# A minibinder against a Pseudomonas PAAR motif family protein

The surface this minibinder covers on its target, a PAAR motif family protein from Pseudomonas, consists of an exposed strand edge, a neighbouring hydrophobic patch and the loops around them. All structures and binding effects described here are computed, not measured.

Target sequence: MTRNDQPAKPEAIYRLATQGSRTRKGGVIRQASAPLTIMLDDGQIVRVAQTGDDAEYPDGSRAHIISGAGTQGQLQEQAVALVGSALSNGDEIIDTPQNTALISKRQGVPMADDFLTSVG

Starting binder, 64 residues: RRRYYQLRSVRLFPNPAHPDGWILELQPVDDPKPGYVFIDDSEEGAREFLAFARENFDVEEEEQ

Predicted structure:
Amino acid sequence: MTRNDQPAKPEAIYRLATQGSRTRKGGVIRQASAPLTIMLDDGQIVRVAQTGDDAEYPDGSRAHIISGAGTQGQLQEQAVALVGSALSNGDEIIDTPQNTALISKRQGVPMADDFLTSVG
Amino acid sequence: RRRYYQLRSVRLFPNPAHPDGWILELQPVDDPKPGYVFIDDSEEGAREFLAFARENFDVEEEEQ
């Protein structure tokens, strides 16, 4: 069998959530806490979200992010939030406005045991 | 619509507009315009994020 020397494509990608990330049930991350901001293609600058940050809903309610990158992606002992992160109300982050910061799942390489597991 | 960029390289340098800040420059393989992440943290925190990016972003290969 001939080996393909092309770089392997990742099995999955998980983009970092930020201000402006949206949830399945209509929430939006309005304030985010990581010490990182990302310039979007239109020049807007958005801050990266971490576990513990809130989604705000149109009815005025809030839920907080309860899962993220875990030890796969910690900065200063705080895990970054991702597309796929769960919220305390059972919701899930489903989109983010930025396209470059991400975590790659390599084929055949398991993620950290705490990746996208709820922290409480 | 593109969900992510594959990167040729990532590079870290001090933010000239904020002496205590850092910039991670993200060079896509398919786009001459780089992306930027602004890091408002110590040099140690910025280098931690550089290592995070090299481990986790879809980066082909580039030293520095």
């Amino acid at each position: 069998m001939t080996r393909n020397d092309q770089p392997a494509k990742p099995e999955a990608i998980y983009r970092l959530a930020t201000q402006g990330s949206r949830t399945r049930k209509g929430g939006v991350i309005r304030q985010a806490s990581a010490p990182l901001t990302i310039m979007l293609d239109d020049g807007q600058i958005v801050r990266v979200a971490q576990t513990g940050d809130d989604a705000e809903y149109p009815d005025g309610s809030r839920a907080h992010i309860i899962s993220g990158a875990g030890t796969q992606g910690q900065l200063q002992e705080q895990a970054v939030a991702l597309v796929g992160s769960a919220l305390s109300n059972g919701d899930e982050i489903i989109d983010t406005p930025q396209n470059t910061a991400l975590i790659s799942k390599r084929q055949g390489v398991p993620m950290a045991d705490d990746f996208l597991t709820s922290v409480g | 619509r593109r969900r992510y960029y594959q990167l040729r390289s990532v590079r870290l340098f001090p933010n000239p507009a904020h002496p205590d800040g850092w910039i991670l420059e993200l060079q896509p393989v398919d786009d001459p315009k780089p992306g930027y992440v602004f890091i408002d943290d110590s040099e140690e925190g910025a280098r931690e994020f550089l290592a995070f990016a090299r481990e986790n972003f879809d980066v082909e290969e580039e030293e520095q």

Initially, binder residues 36 to 40 run alongside target residues P35 to M39. The binder's helix lies against target L36, L75 and I103, and its N-terminal loop reaches target I13, N99 and L102. Each variant mutates the baseline, meaning the best binder so far.

## The flanking loops

Is the K33R variant likely to gain or lose affinity? It is predicted to gain, and R33 joins the baseline. The loop lysine only grazes target D41, and arginine keeps the charge without finding a steady partner. Binder F57 picks up target I103, but the contacts do not clearly explain the gain.

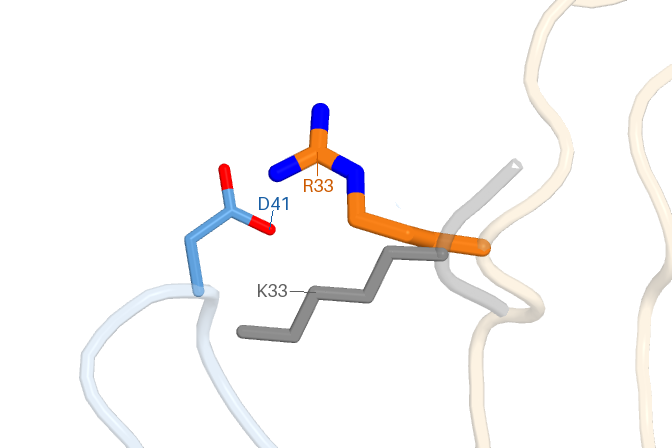
K33R near target D41, with the old side chain gray, the new one orange and target residues blue. In every panel, a dashed line is a polar contact in that particular model; the text follows the consensus of the predictions, so the two can differ.

Does Y5D make a better binder than the baseline? No, it is predicted to be far poorer, so tyrosine stays. The ring rests against target L102, while aspartate touches target P10, I13 and L102. A charge among these nonpolar side chains may be costly, at least in this background.

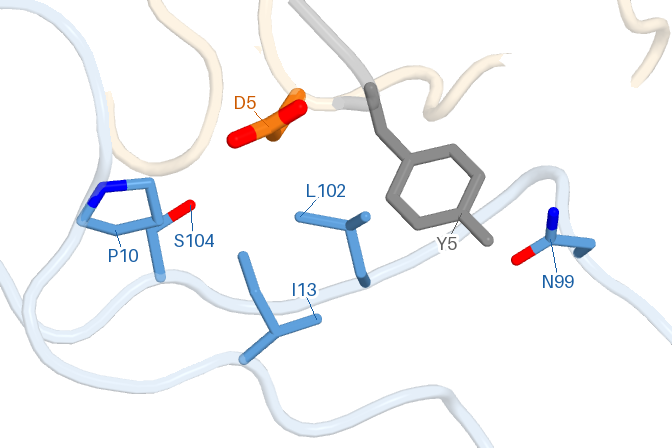
Y5D with target P10, I13, N99, L102 and S104.

In which direction does D40Q push binding? Sharply downward in the prediction, and it is dropped. Just past the binder's strand, D40 makes a backbone hydrogen bond with target P35 and a salt bridge with target R47. The variant cannot be placed reliably, suggesting that the charge glutamine lacks helps anchor the binder.

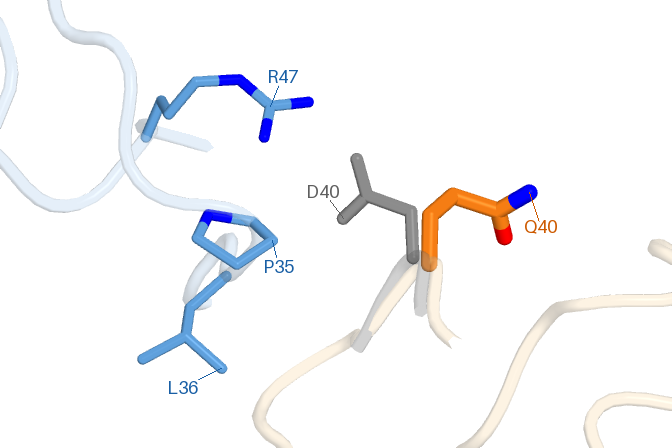
D40Q laid onto the earlier design's pose, with target P35, L36 and R47.

Would Y4F be a step backward? No, it is a predicted step forward and is kept. In the baseline, this loop tyrosine has no lasting contact. Phenylalanine leans on target T100 and forms a backbone hydrogen bond with target N99, while binder R3 reaches target R15 and N99. Removing the hydroxyl may let the loop settle closer.

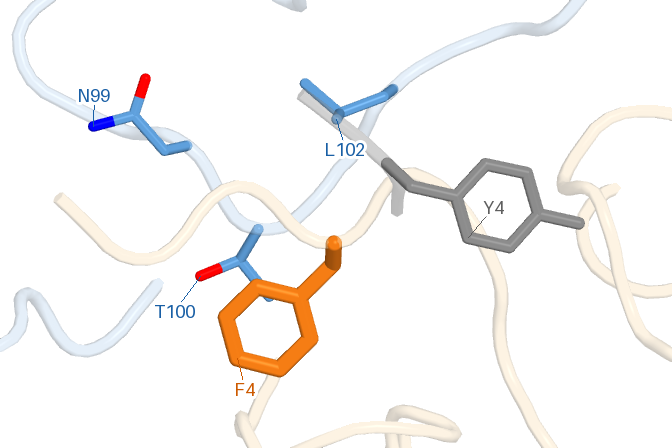
Y4F with target N99, T100 and L102, the old binder laid onto the new pose.

With F4 in place, is Y5D likely to gain or lose affinity? It is predicted to lose heavily and is discarded. Tyrosine covers target I13 and L102, whereas aspartate keeps only I13, and binder R3 loses its hydrogen bond to target N99. Apparently nothing here offsets the missing ring.

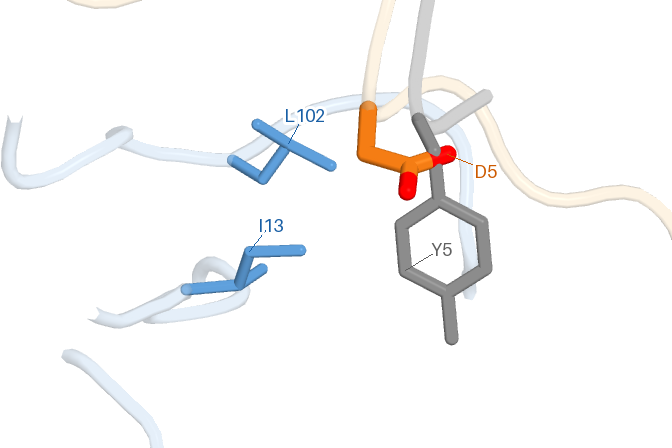
Y5D with target I13 and L102.

## The paired strand and its surroundings

Is the F38E variant a better binder than the baseline? No, its predicted binding is much poorer, and F38 stays. The backbone hydrogen bond to target T37 survives, but the ring's contact with target M39 and I45 disappears. Strand pairing seems to need hydrophobic support that glutamate cannot give.

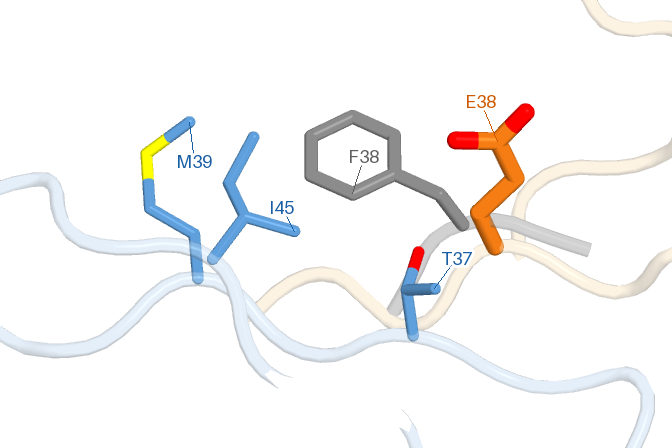
F38E with target T37, M39 and I45.

Which way do V37E, F38G and R54Q together push binding? Far downward in the model, so none is kept. Glutamate 37 hydrogen-bonds to target T100 but gives up valine's contact with target L36, and glycine leaves target M39 and I45 uncovered. Helix position 54 has no steady contact either way, making the strand mutations the likelier cause.

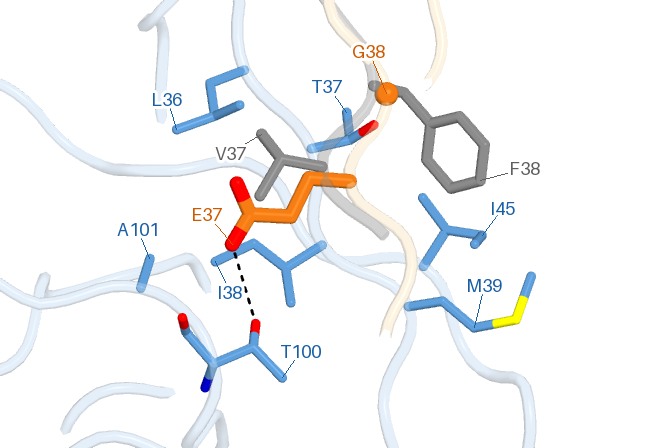
F38G and V37E with target L36, T37, I38, M39, I45, T100 and A101.

Would L26A, I39V and E63Q be a step backward? No, the prediction is more like standing still, and the baseline stays. Valine preserves isoleucine's hydrophobic contact with target L36. Alanine, on another binder strand, largely withdraws from target T100, and Q63 in the tail merely brushes target D5. This combined trimming appears tolerable.

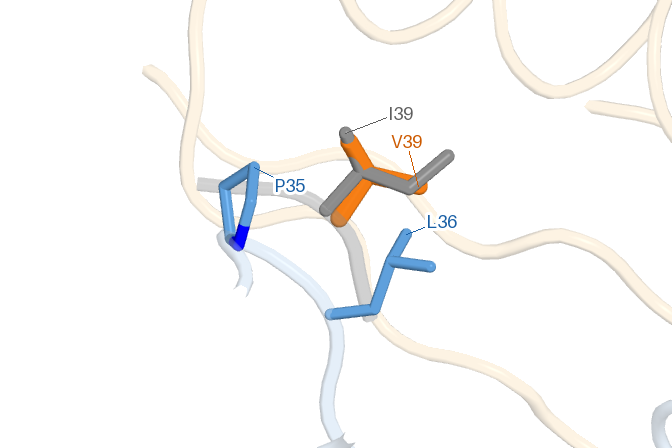
I39V with target P35 and L36.

Is a variant with R3A, Y36R and F57Y likely to gain or lose affinity? Neither: predicted affinity holds, and the baseline is unchanged. Alanine gives up a hydrogen bond to target N99 but removes a like charge near target R15. Position 36 still pairs with target M39 through its backbone. Loop residue 57 trades contact with target A101 and I103 for hydrogen bonds to the target backbone at T100 and L102. Gains and losses may cancel.

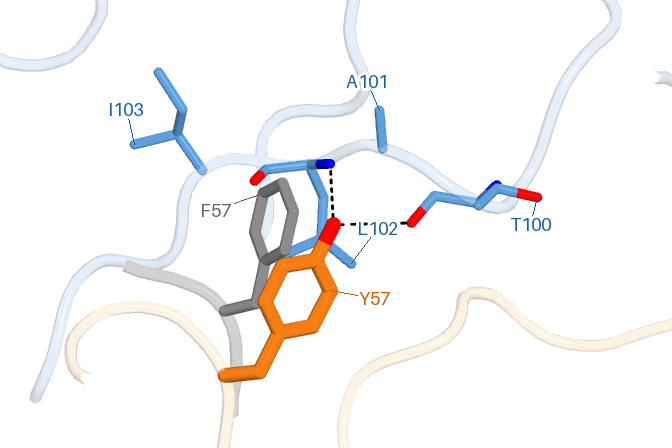
F57Y with target T100, A101, L102 and I103.

Do F4S, V37F and D58R make a better binder? No, a far poorer one by prediction, and all are dropped. In the baseline, F4 meets target T100, V37 fits against target L36 and I38, and D58 skims target S104 and R106. The variant has no dependable binding geometry, so a lost ring, crowding and charge repulsion all remain possible causes.

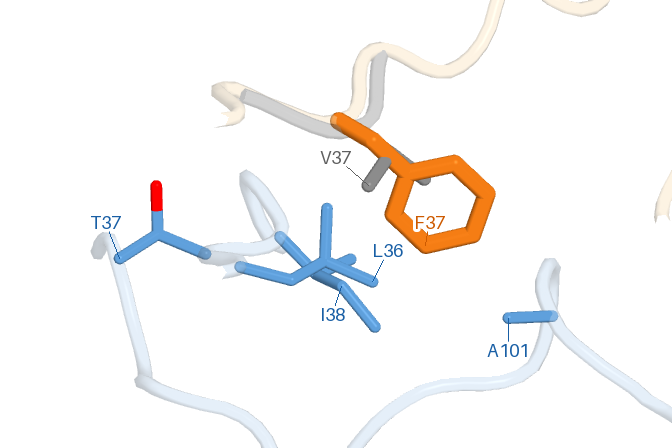
V37F with target L36, T37, I38 and A101.

## The helix, strand and N-terminal loop

In which direction do R3Q, F52L and E55D push binding? Predicted binding stays put, as does the baseline. Glutamine lets go of target R15 and N99. In the helix, F52 lies against target Q72, G73 and I103, while leucine only skirts that area, and D55 adds a backbone hydrogen bond to target R106. A smaller nonpolar residue at 52 seems acceptable in this company.

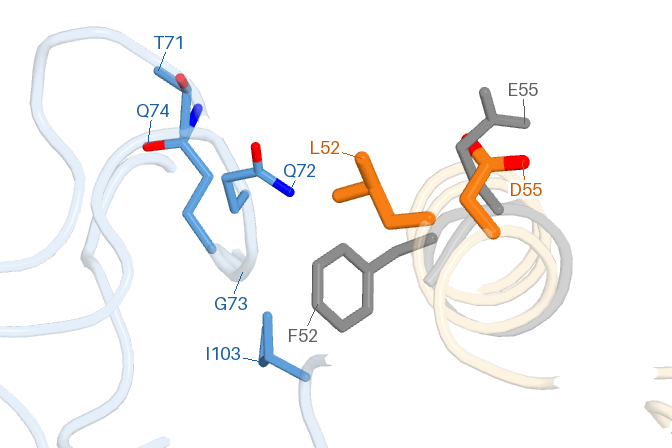
F52L and E55D with target T71, Q72, G73, Q74 and I103.

Would G35N, Y36W and R54Y be a step backward? Yes, modelled binding worsens, and they are left behind. Asparagine gains contact with target T100 and tyrosine 54 grazes target R106, but tryptophan loses the backbone hydrogen bond to target M39. Frayed strand pairing is a plausible cause, though no mutation is isolated.

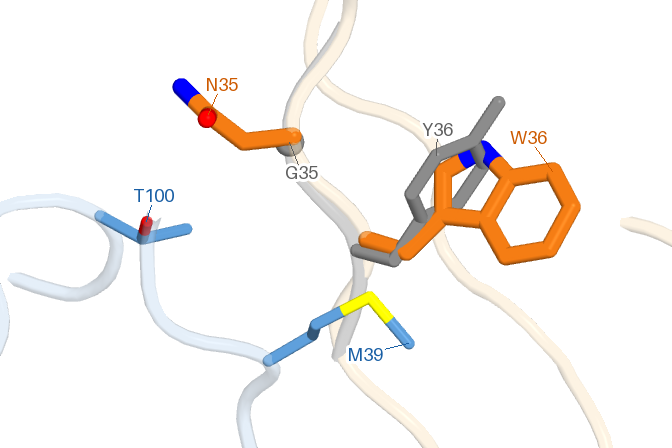
Y36W and G35N with target M39 and T100.

Is the combination of Y5D, Q6R and E48R likely to gain or lose affinity? It is predicted to gain, and all three enter the baseline. Aspartate nearly abandons tyrosine's contacts with target I13 and L102, and position 6 still has no steady partner. Helix residue 48, previously unengaged, hydrogen-bonds to the backbone of target L75. Since Y5D alone fares badly, one or both arginines probably compensate, perhaps through that bond or by balancing the charge.

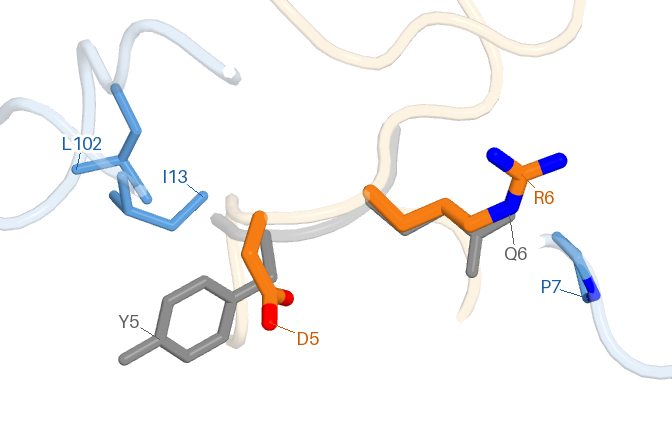
Y5D and Q6R with target P7, I13 and L102.

Is the binder better with F4H, D41Y and E55N? No, it is computed to be much poorer, and the baseline stands. Residue 4 shifts from target T100 to a hydrogen bond with target N99. Loop tyrosine 41 presses on target P35 and Q76, which aspartate only brushes, and residue 55 keeps its backbone bond to target R106. Binder R2 loses its salt bridge to target D41, which may contribute, but the contacts identify no single culprit.

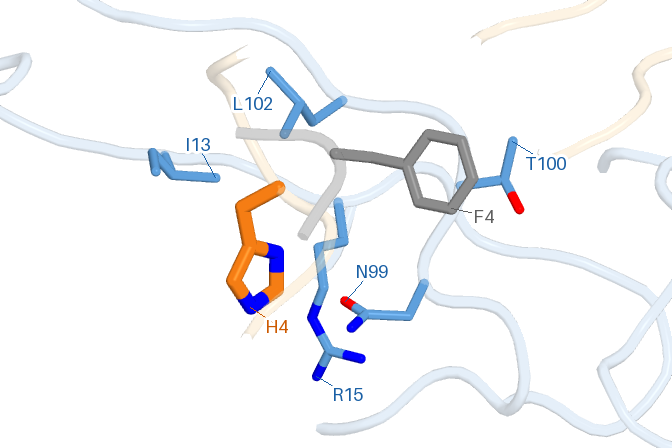
F4H with target I13, R15, N99, T100 and L102.

Which way do R2Y, F38S and I39W push binding? Steeply downward in the prediction, so none carries forward. Tyrosine exchanges the salt bridge with target D41 for contacts at target N99, T100 and L102. Tryptophan extends beyond target L36 to target P35 and L75, while serine loses target M39. That loss echoes the other F38 replacements and may outweigh the new contacts.

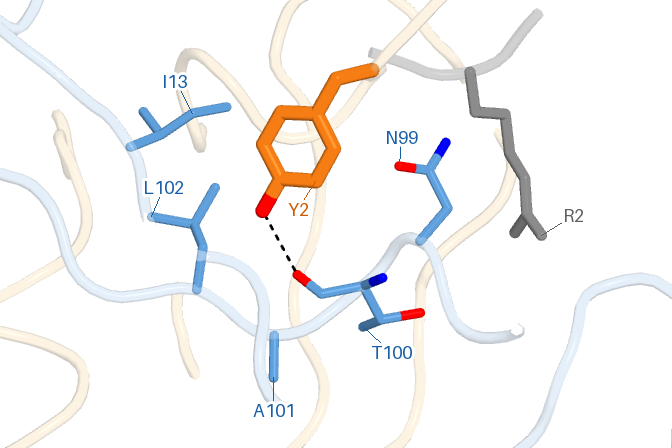
R2Y with target I13, N99, T100, A101 and L102, the old binder laid onto the new pose.

## The helix over target I103

Would F52Y be a step backward? Yes, predicted binding worsens greatly, and phenylalanine stays. Its ring touches target A69, Q72, G73 and I103, while tyrosine retains only I103. Given that leucine is tolerated in an earlier combination, the trouble may be accommodating the hydroxyl more than losing contact.

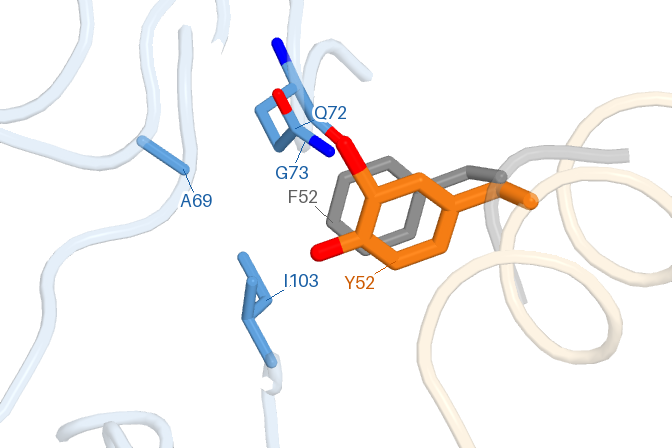
F52Y with target A69, Q72, G73 and I103.

Is N56I likely to gain or lose affinity? It is expected to lose a great deal and is not kept. Both residues touch target I103 and form a backbone hydrogen bond with target S104, so local contacts do not explain the drop. A β-branched side chain may suit the helix end poorly, and binder R2 also loses its salt bridge with target D41, although binder R3 takes it over.

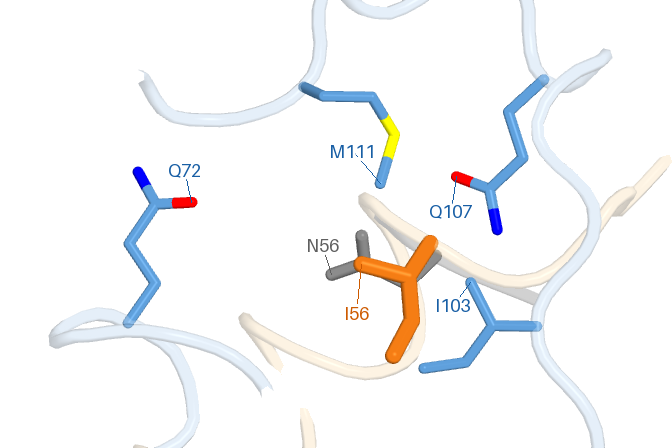
N56I with target Q72, I103, Q107 and M111.

## The whole interface

The best design carries Y4F, Y5D, Q6R, K33R and E48R. It has a confidently modelled interface and is predicted to bind far better than the start.

Final binder: RRRFDRLRSVRLFPNPAHPDGWILELQPVDDPRPGYVFIDDSEEGARRFLAFARENFDVEEEEQ

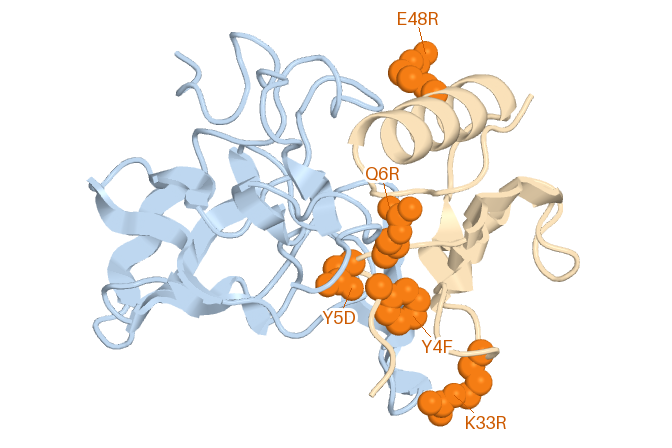
The final complex, with the target pale blue, the binder pale orange and side chains that differ from the start as orange spheres.

The predictions favor a binder strand that pairs with target P35 to M39 and covers the adjoining nonpolar surface, using valine at 37, phenylalanine at 38 and isoleucine or valine at 39. Aspartate at binder position 40 should face target R47. In and just after the helix, they favor a nonpolar residue at 52, asparagine at 56 and an aromatic ring at 57. Binder F49 covers target L36 and L75 but is never varied.

At the binder's edges, they favor phenylalanine at 4 and arginine at 33, and accept aspartate at 5 only in the variant that adds arginines at 6 and 48. The changes to avoid, as predicted, are Y5D alone, removing the ring at 38, neutralizing 40, adding a hydroxyl at 52 and placing isoleucine at 56.